The target is a LytR/AlgR family response regulator transcription factor from Alteromonadales: MREVELKTITLKGDNKNDEINAAPHHILFIKSSDNYCEITIQEGASTSRKLLRVSLSGLLKQLPEKTIILRCHRSYAVNLQNIQHYSGNAGGLQLSLHTIDIKIPVSRSYVKVIKDALSLIPKSC

The starting binder is a 121-residue nanobody: QVQLVESGGGLVQPGGSLRLSCAASGITLALVRAGWYRQAPGKQRELVARSTRTGNTDYADSVKGRFTISRDNDKSTVYLQMNSLKPEDTAVYYCNIVPDLFPGARDDESWGQGTQVTVSS

Co-folded model of the target and the binder:
């Protein structure tokens, strides 16, 4: 059995005691605003939102290699397994998620990367 | 098909600089770990520099402060800036790319043909 599916990790903010624990595959998406990231996490039948004072880039660097969470906008990162479908064009996309009724924007510079990444997910082949 | 082509090697004097390029086709650089390795005659290939897709970098102790890995995802190119070159840096330098997206994916790493760097008077 691969151990990656059983591990939680500690994600740390800028302040000493600013941290949360999460399994990366339970993270649905991350939105950055001002000096904070809001991390939306699937917890059974419901979701929770947790705040860390950290940049989006700083948060993403803490994620393990081979994590399927990918930046899609200057202010958003998304869990690729939670995407139901997308709409849009080369100028930008809107992502629909399986478990929560919210649209995640993909900015122009991320469109190709997101489409390429989705083509690599085993279920979307 | 993934193809990696290194360039920028050559003969340089000690203290000089070179910039290596690795042109990658058939892969999206933003989704990979990229690295440079080198192999001197009679020695095993060794890591020189590595960059994850999120921007974490790692360097061999012997090159820290002198070499810098970078990438331009739009040009599908990985770079190695080599400053303050020493005779011990003489080797064939290879570009390496590993898919770095999700657990359980096949780790189909790719290697270039290599480019020779020679540091001597």
């Amino acid at each position: 059995m691969r151990e990656v599916e059983l591990k939680t990790i500690t994600l740390k903010g800028d302040n000493k005691n600013d941290e949360i624990n999460a399994a990366p595959h339970h993270i649905l998406f991350i939105k950055s605003s001002d000096n904070y990231c809001e991390i939306t996490i699937q917890e059974g039948a419901s979701t929770s939102r947790k705040l860390l004072r950290v940049s989006l880039s700083g948060l993403l660097k803490q994620l393990p290699e081979k994590t399927i969470i990918l930046r899609c906008h200057r202010s958003y990162a998304v869990n690729l397994q939670n995407i139901q479908h997308y709409s849009g064009n080369a100028g930008g996309l809107q992502l629909s998620l399986h478990t929560i009724d919210i649209k995640i924007p993909v900015s122009r510079s991320y469109v190709k990367v997101i489409k390429d990444a989705l083509s690599l997910i085993p279920k979307s082949c | 098909q993934v193809q990696l082509v290194e360039s920028g090697g050559g003969l340089v004097q000690p203290g000089g600089s070179l910039r290596l390029s690795c042109a990658a086709s058939g892969i999206t650089l933003a989704l990979v770990r990229a690295g440079w390795y080198r192999q001197a005659p009679g020695k095993q290939r060794e890591l020189v520099a590595r960059s994850t897709r999120t921007g974490n970098t790692d360097y061999a102790d012997s090159v820290k402060g002198r070499f810098t890995i970078s990438r331009d995802n739009d040009k599908s190119t990985v770079y190695l800036q080599m400053n303050s070159l020493k005779p011990e840096d003489t080797a064939v330098y290879y570009c390496n790319i590993v898919p770095d997206l999700f657990p359980g994916a096949r780790d189909d790493e790719s290697w270039g043909q290599g480019t020779q760097v020679t540091v001597s008077s």

The site spans target residues Leu60 to Leu70, which run from helix through loop to strand, and Lys112 to Pro122, a helix and the loop after it. Numbering is sequential along each chain, with no antibody scheme. All structures and outcomes here are computed predictions, untested by experiment. Each trial mutates the incumbent, the best design so far.

In the binder's CDR2, Thr54 rests on target Leu60, while Asn56 touches target Lys61 and hydrogen-bonds to its backbone. Rank T54I/N56E against the starting design: which is predicted to bind more strongly? The starting design, by far. The variant has no reliable pose, so contacts cannot explain the loss, and neither mutation can be singled out.

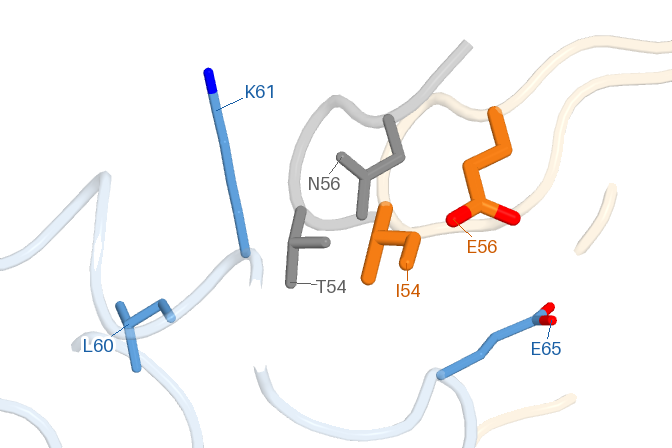
T54I/N56E near target Leu60, Lys61 and Glu65, with old side chains gray, new ones orange and target residues blue. Throughout, dashed lines are the polar contacts of just the one model drawn; a bond that most other predictions lack is treated as absent in the text.

Leu31 in CDR1 nestles among target Leu70, Val113, Asp116 and Ala117. Is L31Y likely to harm binding? Yes, the predicted harm is severe. No convincing pose emerges; perhaps this design cannot accommodate the larger ring.

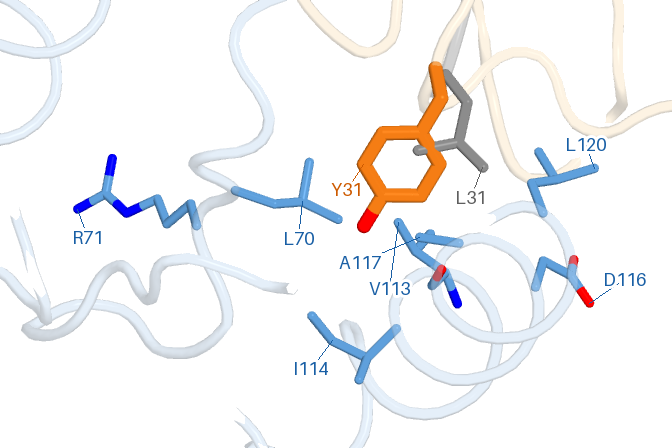
L31Y laid onto the earlier design's pose, near target Leu70, Val113, Asp116 and Ala117.

Return to binder Thr54 and its contact with target Leu60. Is T54Y an upgrade or a downgrade? A predicted upgrade, and it becomes the incumbent. Tyrosine lies against target Leu60, Lys61 and Leu63 and hydrogen-bonds to the Ile69 backbone, although binder Leu101 loses target Leu120. The ring probably covers nonpolar surface while its hydroxyl reaches a polar partner.

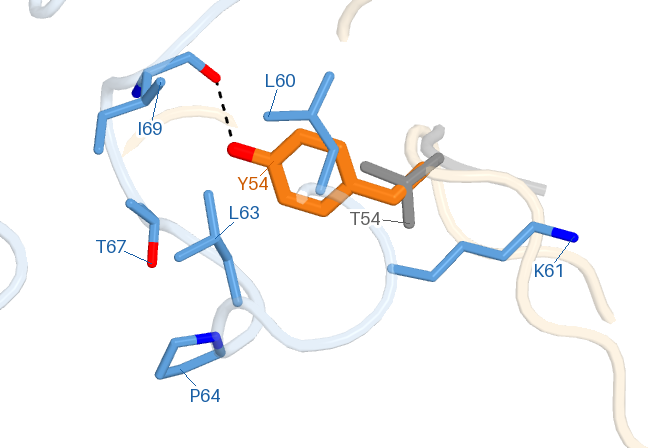
T54Y beside target Leu60, Lys61, Leu63 and Ile69.

Binder Leu31 occupies its largely nonpolar patch, and Phe102 in CDR3 touches target Ile68, Ile121 and Pro122. Does L31N/F102D gain or lose affinity? It is predicted to lose a great deal, and no dependable pose remains. Putting polar groups in place of two hydrophobic contacts is the likely cost, though we cannot divide it between them.

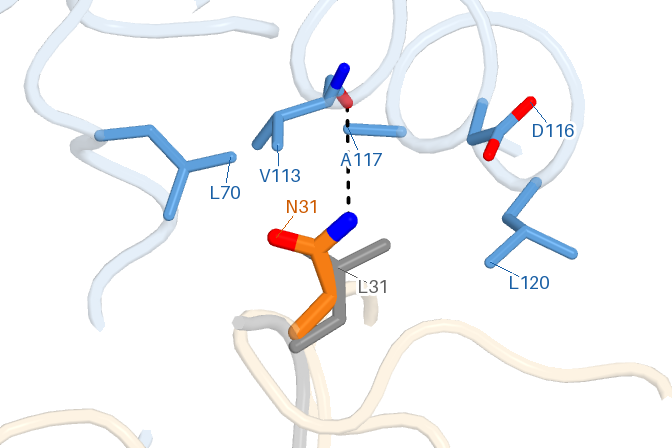
L31N among target Leu70, Val113, Asp116 and Ala117.

Binder Gly55 grazes target Lys61, and binder Asp107 forms a salt bridge with target Lys66. Suppose I claim that G55W/D107Y binds better than the incumbent: do you agree? You should disagree, since it is predicted to bind far worse. Trp55 still only brushes Lys61, and Tyr107 trades the salt bridge for contact with target Leu120. Binder Asn56 and Asp100 also lose contacts. The missing charge pair may matter, as may the loss of glycine's flexibility.

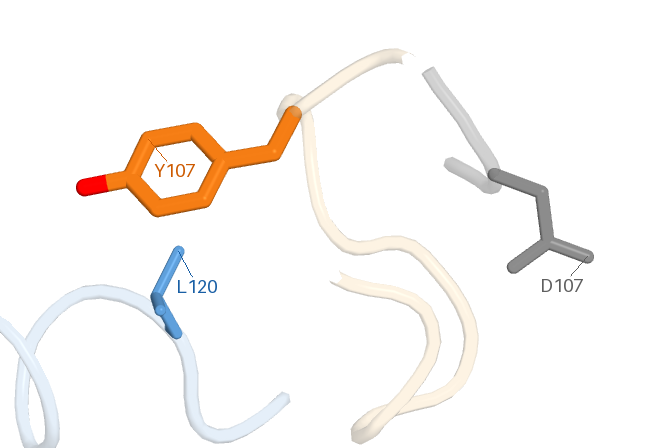
D107Y near target Leu120, with the old binder laid onto the new pose.

Arg53 in CDR2 hydrogen-bonds to the target backbone at Thr67 and Ile69. Which binds more strongly, R53K or the incumbent? The variant is predicted to, and it is carried forward. Lysine keeps the Thr67 bond and leans on target Leu70, while binder Tyr54 adds its own bond to Thr67 and packs against Ile69. The slimmer side chain may let its neighbour settle in, outweighing some lost CDR3 packing.

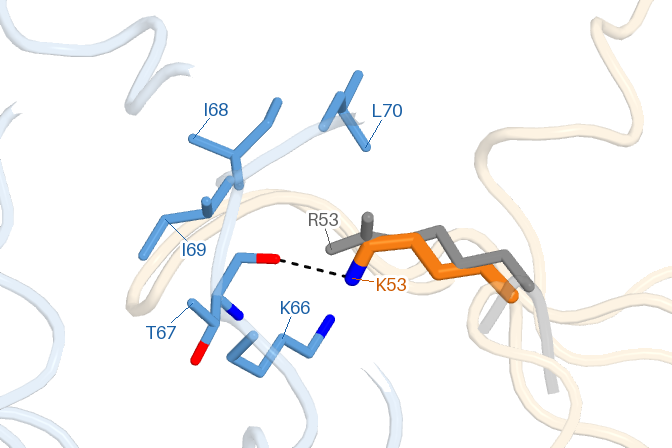
R53K beside target Thr67, Ile69 and Leu70.

Asp100 in CDR3 hydrogen-bonds to the backbone of target Lys66 but sits against target Glu65, another negative charge. Is D100A likely to be harmful? No, it is predicted to be neutral, and the incumbent stays. Alanine still touches Glu65, which gains contacts with binder Arg33 and Lys53. Relief from repulsion may roughly offset the lost hydrogen bonding to Lys66.

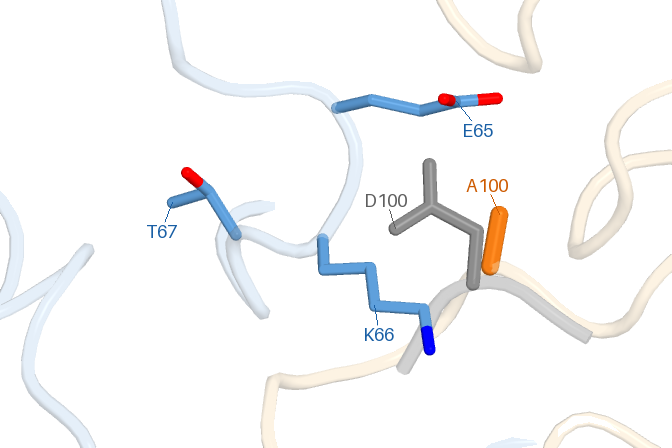
D100A beside target Glu65, Lys66 and Thr67.

Now pair that mutation with one at binder Ala105, which scarcely reaches target Lys66. Is D100A/A105M an upgrade or a downgrade? The prediction is an upgrade, and both mutations enter the incumbent. Ala100 again touches target Glu65, and Met105 reaches target Leu120. Since D100A alone is neutral, methionine's hydrophobic contact probably supplies the gain, though it may depend on having Ala100 too.

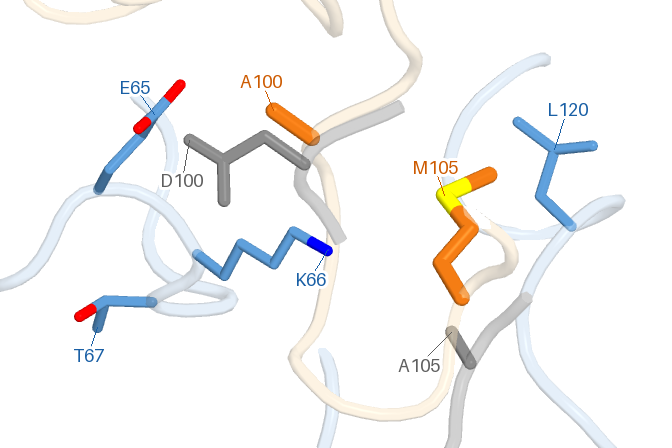
D100A/A105M with target Glu65, Lys66 and Leu120.

Binder Leu31 now contacts target Leu70, Asp116 and Ala117. Tell me, does L31R gain or lose affinity? Predicted affinity falls steeply, and the variant cannot be placed with confidence. Arginine could in principle pair with Asp116, but burying a charge beside Leu70 and Ala117 probably costs more.

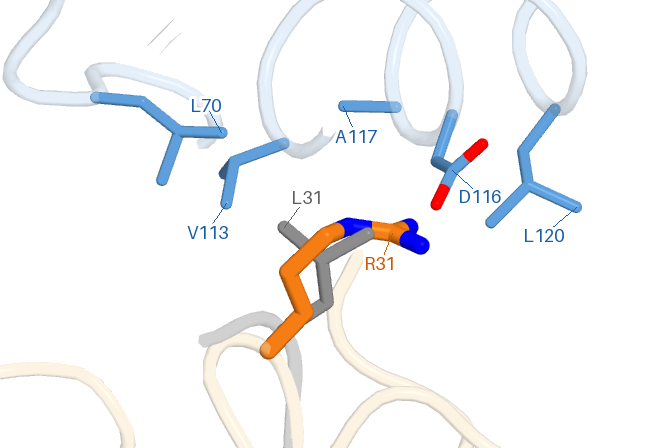
L31R among target Leu70, Asp116 and Ala117.

Thr28 in CDR1 touches target Val113 and hydrogen-bonds to target Asp116, while binder Asn56 holds the backbone of target Lys61. The claim is that T28D/N56Y is the better binder: agree or disagree? Disagree; its modelled binding is far worse. Asp28 gains a salt bridge to target Lys112 but replaces the Asp116 hydrogen bond with a close like charge. Tyr56 finds no lasting contact. Either change could account for the loss.

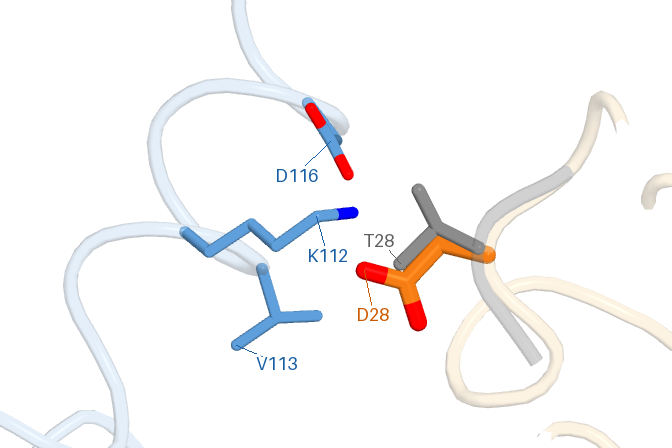
T28D beside target Lys112, Val113 and Asp116.

Take L31Y on the present incumbent, whose leucine lies against target Leu70, Asp116 and Ala117. Which of the two binds more strongly? Neither; they are predicted to be equivalent, so leucine stays. Tyr31 contacts target Ala117 and Leu120. The same mutation fares very badly in the starting design, so the intervening mutations may steady the interface enough to tolerate a ring.

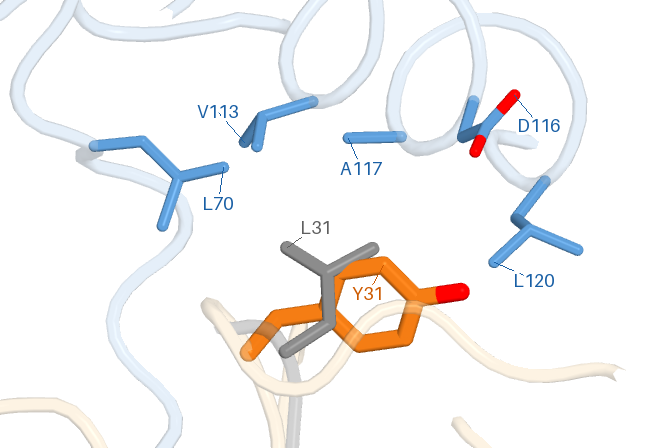
L31Y among target Leu70, Ala117 and Leu120.

Binder Tyr54 covers target Leu60, Lys61, Leu63 and Ile69 and bonds to the backbone of Thr67 and Ile69. Is Y54P likely to hurt binding? Yes, it is expected to hurt badly. Proline merely skims Lys61, and binder Lys53 loses target Leu70. Besides removing the tyrosine's contacts, proline may distort CDR2.

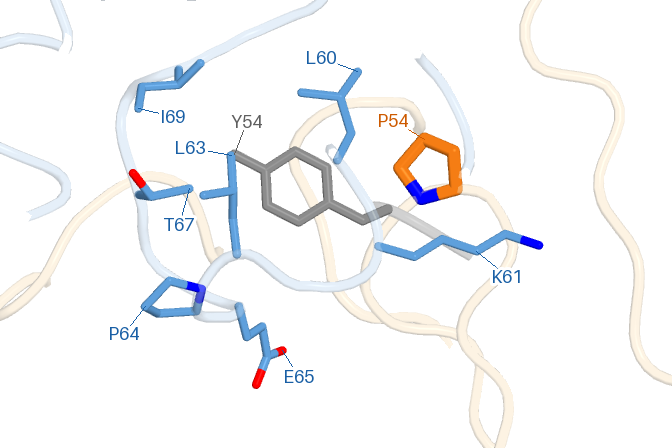
Y54P near target Leu60, Lys61, Leu63 and Ile69.

Serine, like that tyrosine, carries a hydroxyl. Is Y54S an upgrade or a downgrade? A predicted downgrade. Ser54 touches only target Lys61, presumably because it is too short to cover the leucines or bring its hydroxyl to the target backbone.

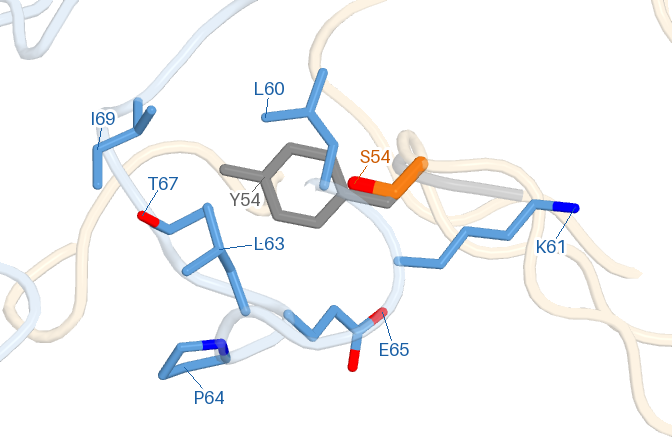
Y54S near target Lys61, Thr67 and Ile69.

Valine offers a branched, nonpolar side chain to the same patch. Does Y54V gain or lose affinity? It loses predicted affinity. Val54 keeps target Leu60 and Lys61 but misses Leu63, Ile69 and the hydrogen bonds, suggesting that hydrophobicity without reach is insufficient.

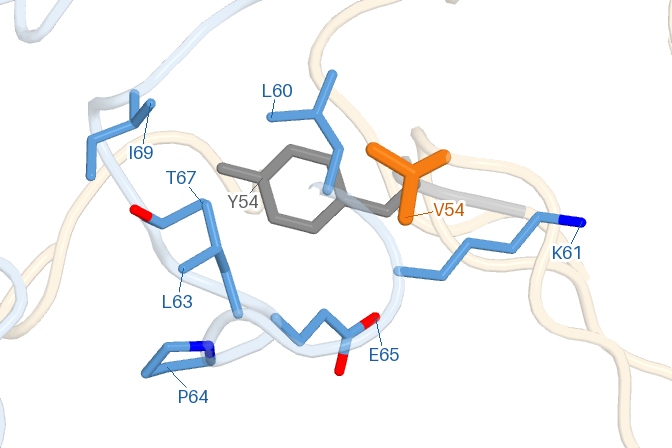
Y54V near target Leu60, Lys61 and Leu63.

Y54T swaps the same tyrosine for the original threonine. If I say it beats the incumbent, do you agree? Disagree, because it is computed to bind worse. Like valine, Thr54 touches only target Leu60 and Lys61, so tyrosine's longer reach apparently still matters alongside the later mutations.

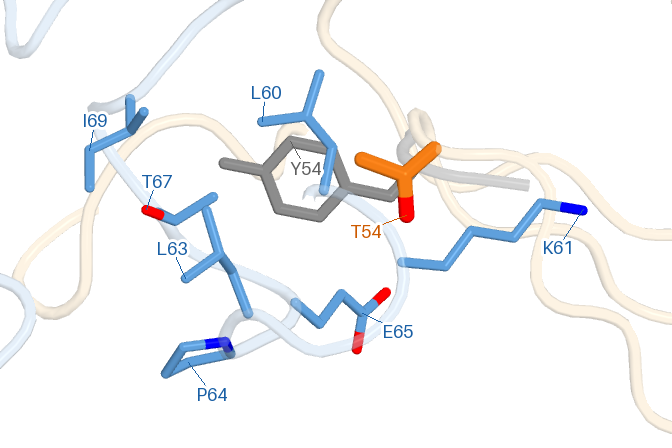
Y54T near target Leu60, Lys61 and Ile69.

Binder Asn56 both touches target Lys61 and bonds to its backbone. How does N56K rank against the incumbent? They are about level in predicted binding, and asparagine stays. Lys56 keeps the packing without the hydrogen bond, which suggests that this bond contributes little.

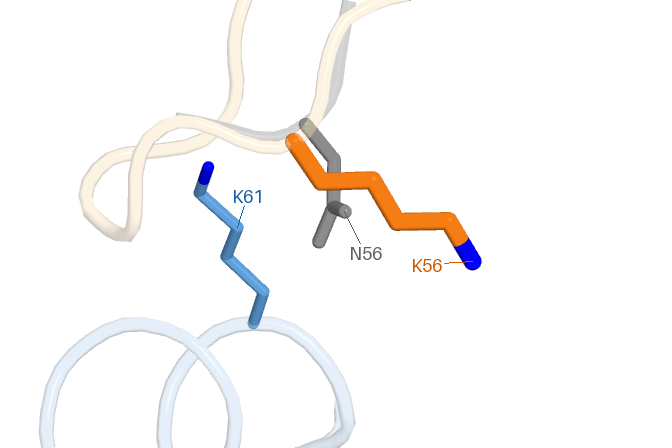
N56K beside target Lys61.

Binder Phe102 rests on target Ile68 and Pro122. Is F102Y likely to be harmful? No, the predicted effect is neutral, and the incumbent is unchanged. Tyrosine keeps both contacts, so the ring probably does the work and the hydroxyl adds little.

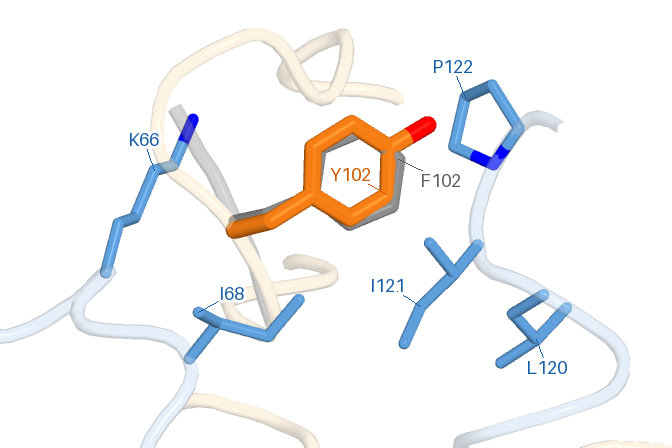
F102Y beside target Ile68 and Pro122.

The best design overall carries R53K/T54Y/D100A/A105M and is predicted to bind far better than the start, with a confidently modelled interface: QVQLVESGGGLVQPGGSLRLSCAASGITLALVRAGWYRQAPGKQRELVARSTKYGNTDYADSVKGRFTISRDNDKSTVYLQMNSLKPEDTAVYYCNIVPALFPGMRDDESWGQGTQVTVSS

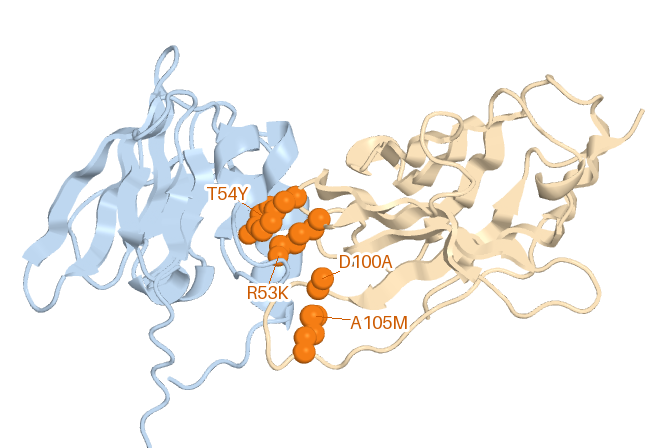
The final complex, with the target pale blue, the binder pale orange and side chains that differ from the start as orange spheres.

What, then, does this target want? The predictions favor tyrosine at binder position 54, long enough to cover target Leu60 and Leu63 and bond to the backbone of Thr67 and Ile69, with lysine preferred over arginine beside it at 53. They favor hydrophobic contacts elsewhere: binder Leu31 against target Leu70 and Ala117, an aromatic ring at binder 102 against target Ile68 and Pro122, and binder Met105, accompanied by Ala100, against target Leu120. Binder Leu101 and the salt bridge from binder Arg33 to target Glu65 also belong to the modelled interface, though no trial mutates them.

The predictions disfavor small residues or proline at binder position 54 and arginine at 31, where tolerance for tyrosine depends on the rest of the design. More tentatively, since the evidence comes from paired mutations, they favor keeping binder Asp107 paired with target Lys66 and keeping acidic side chains away from target Asp116.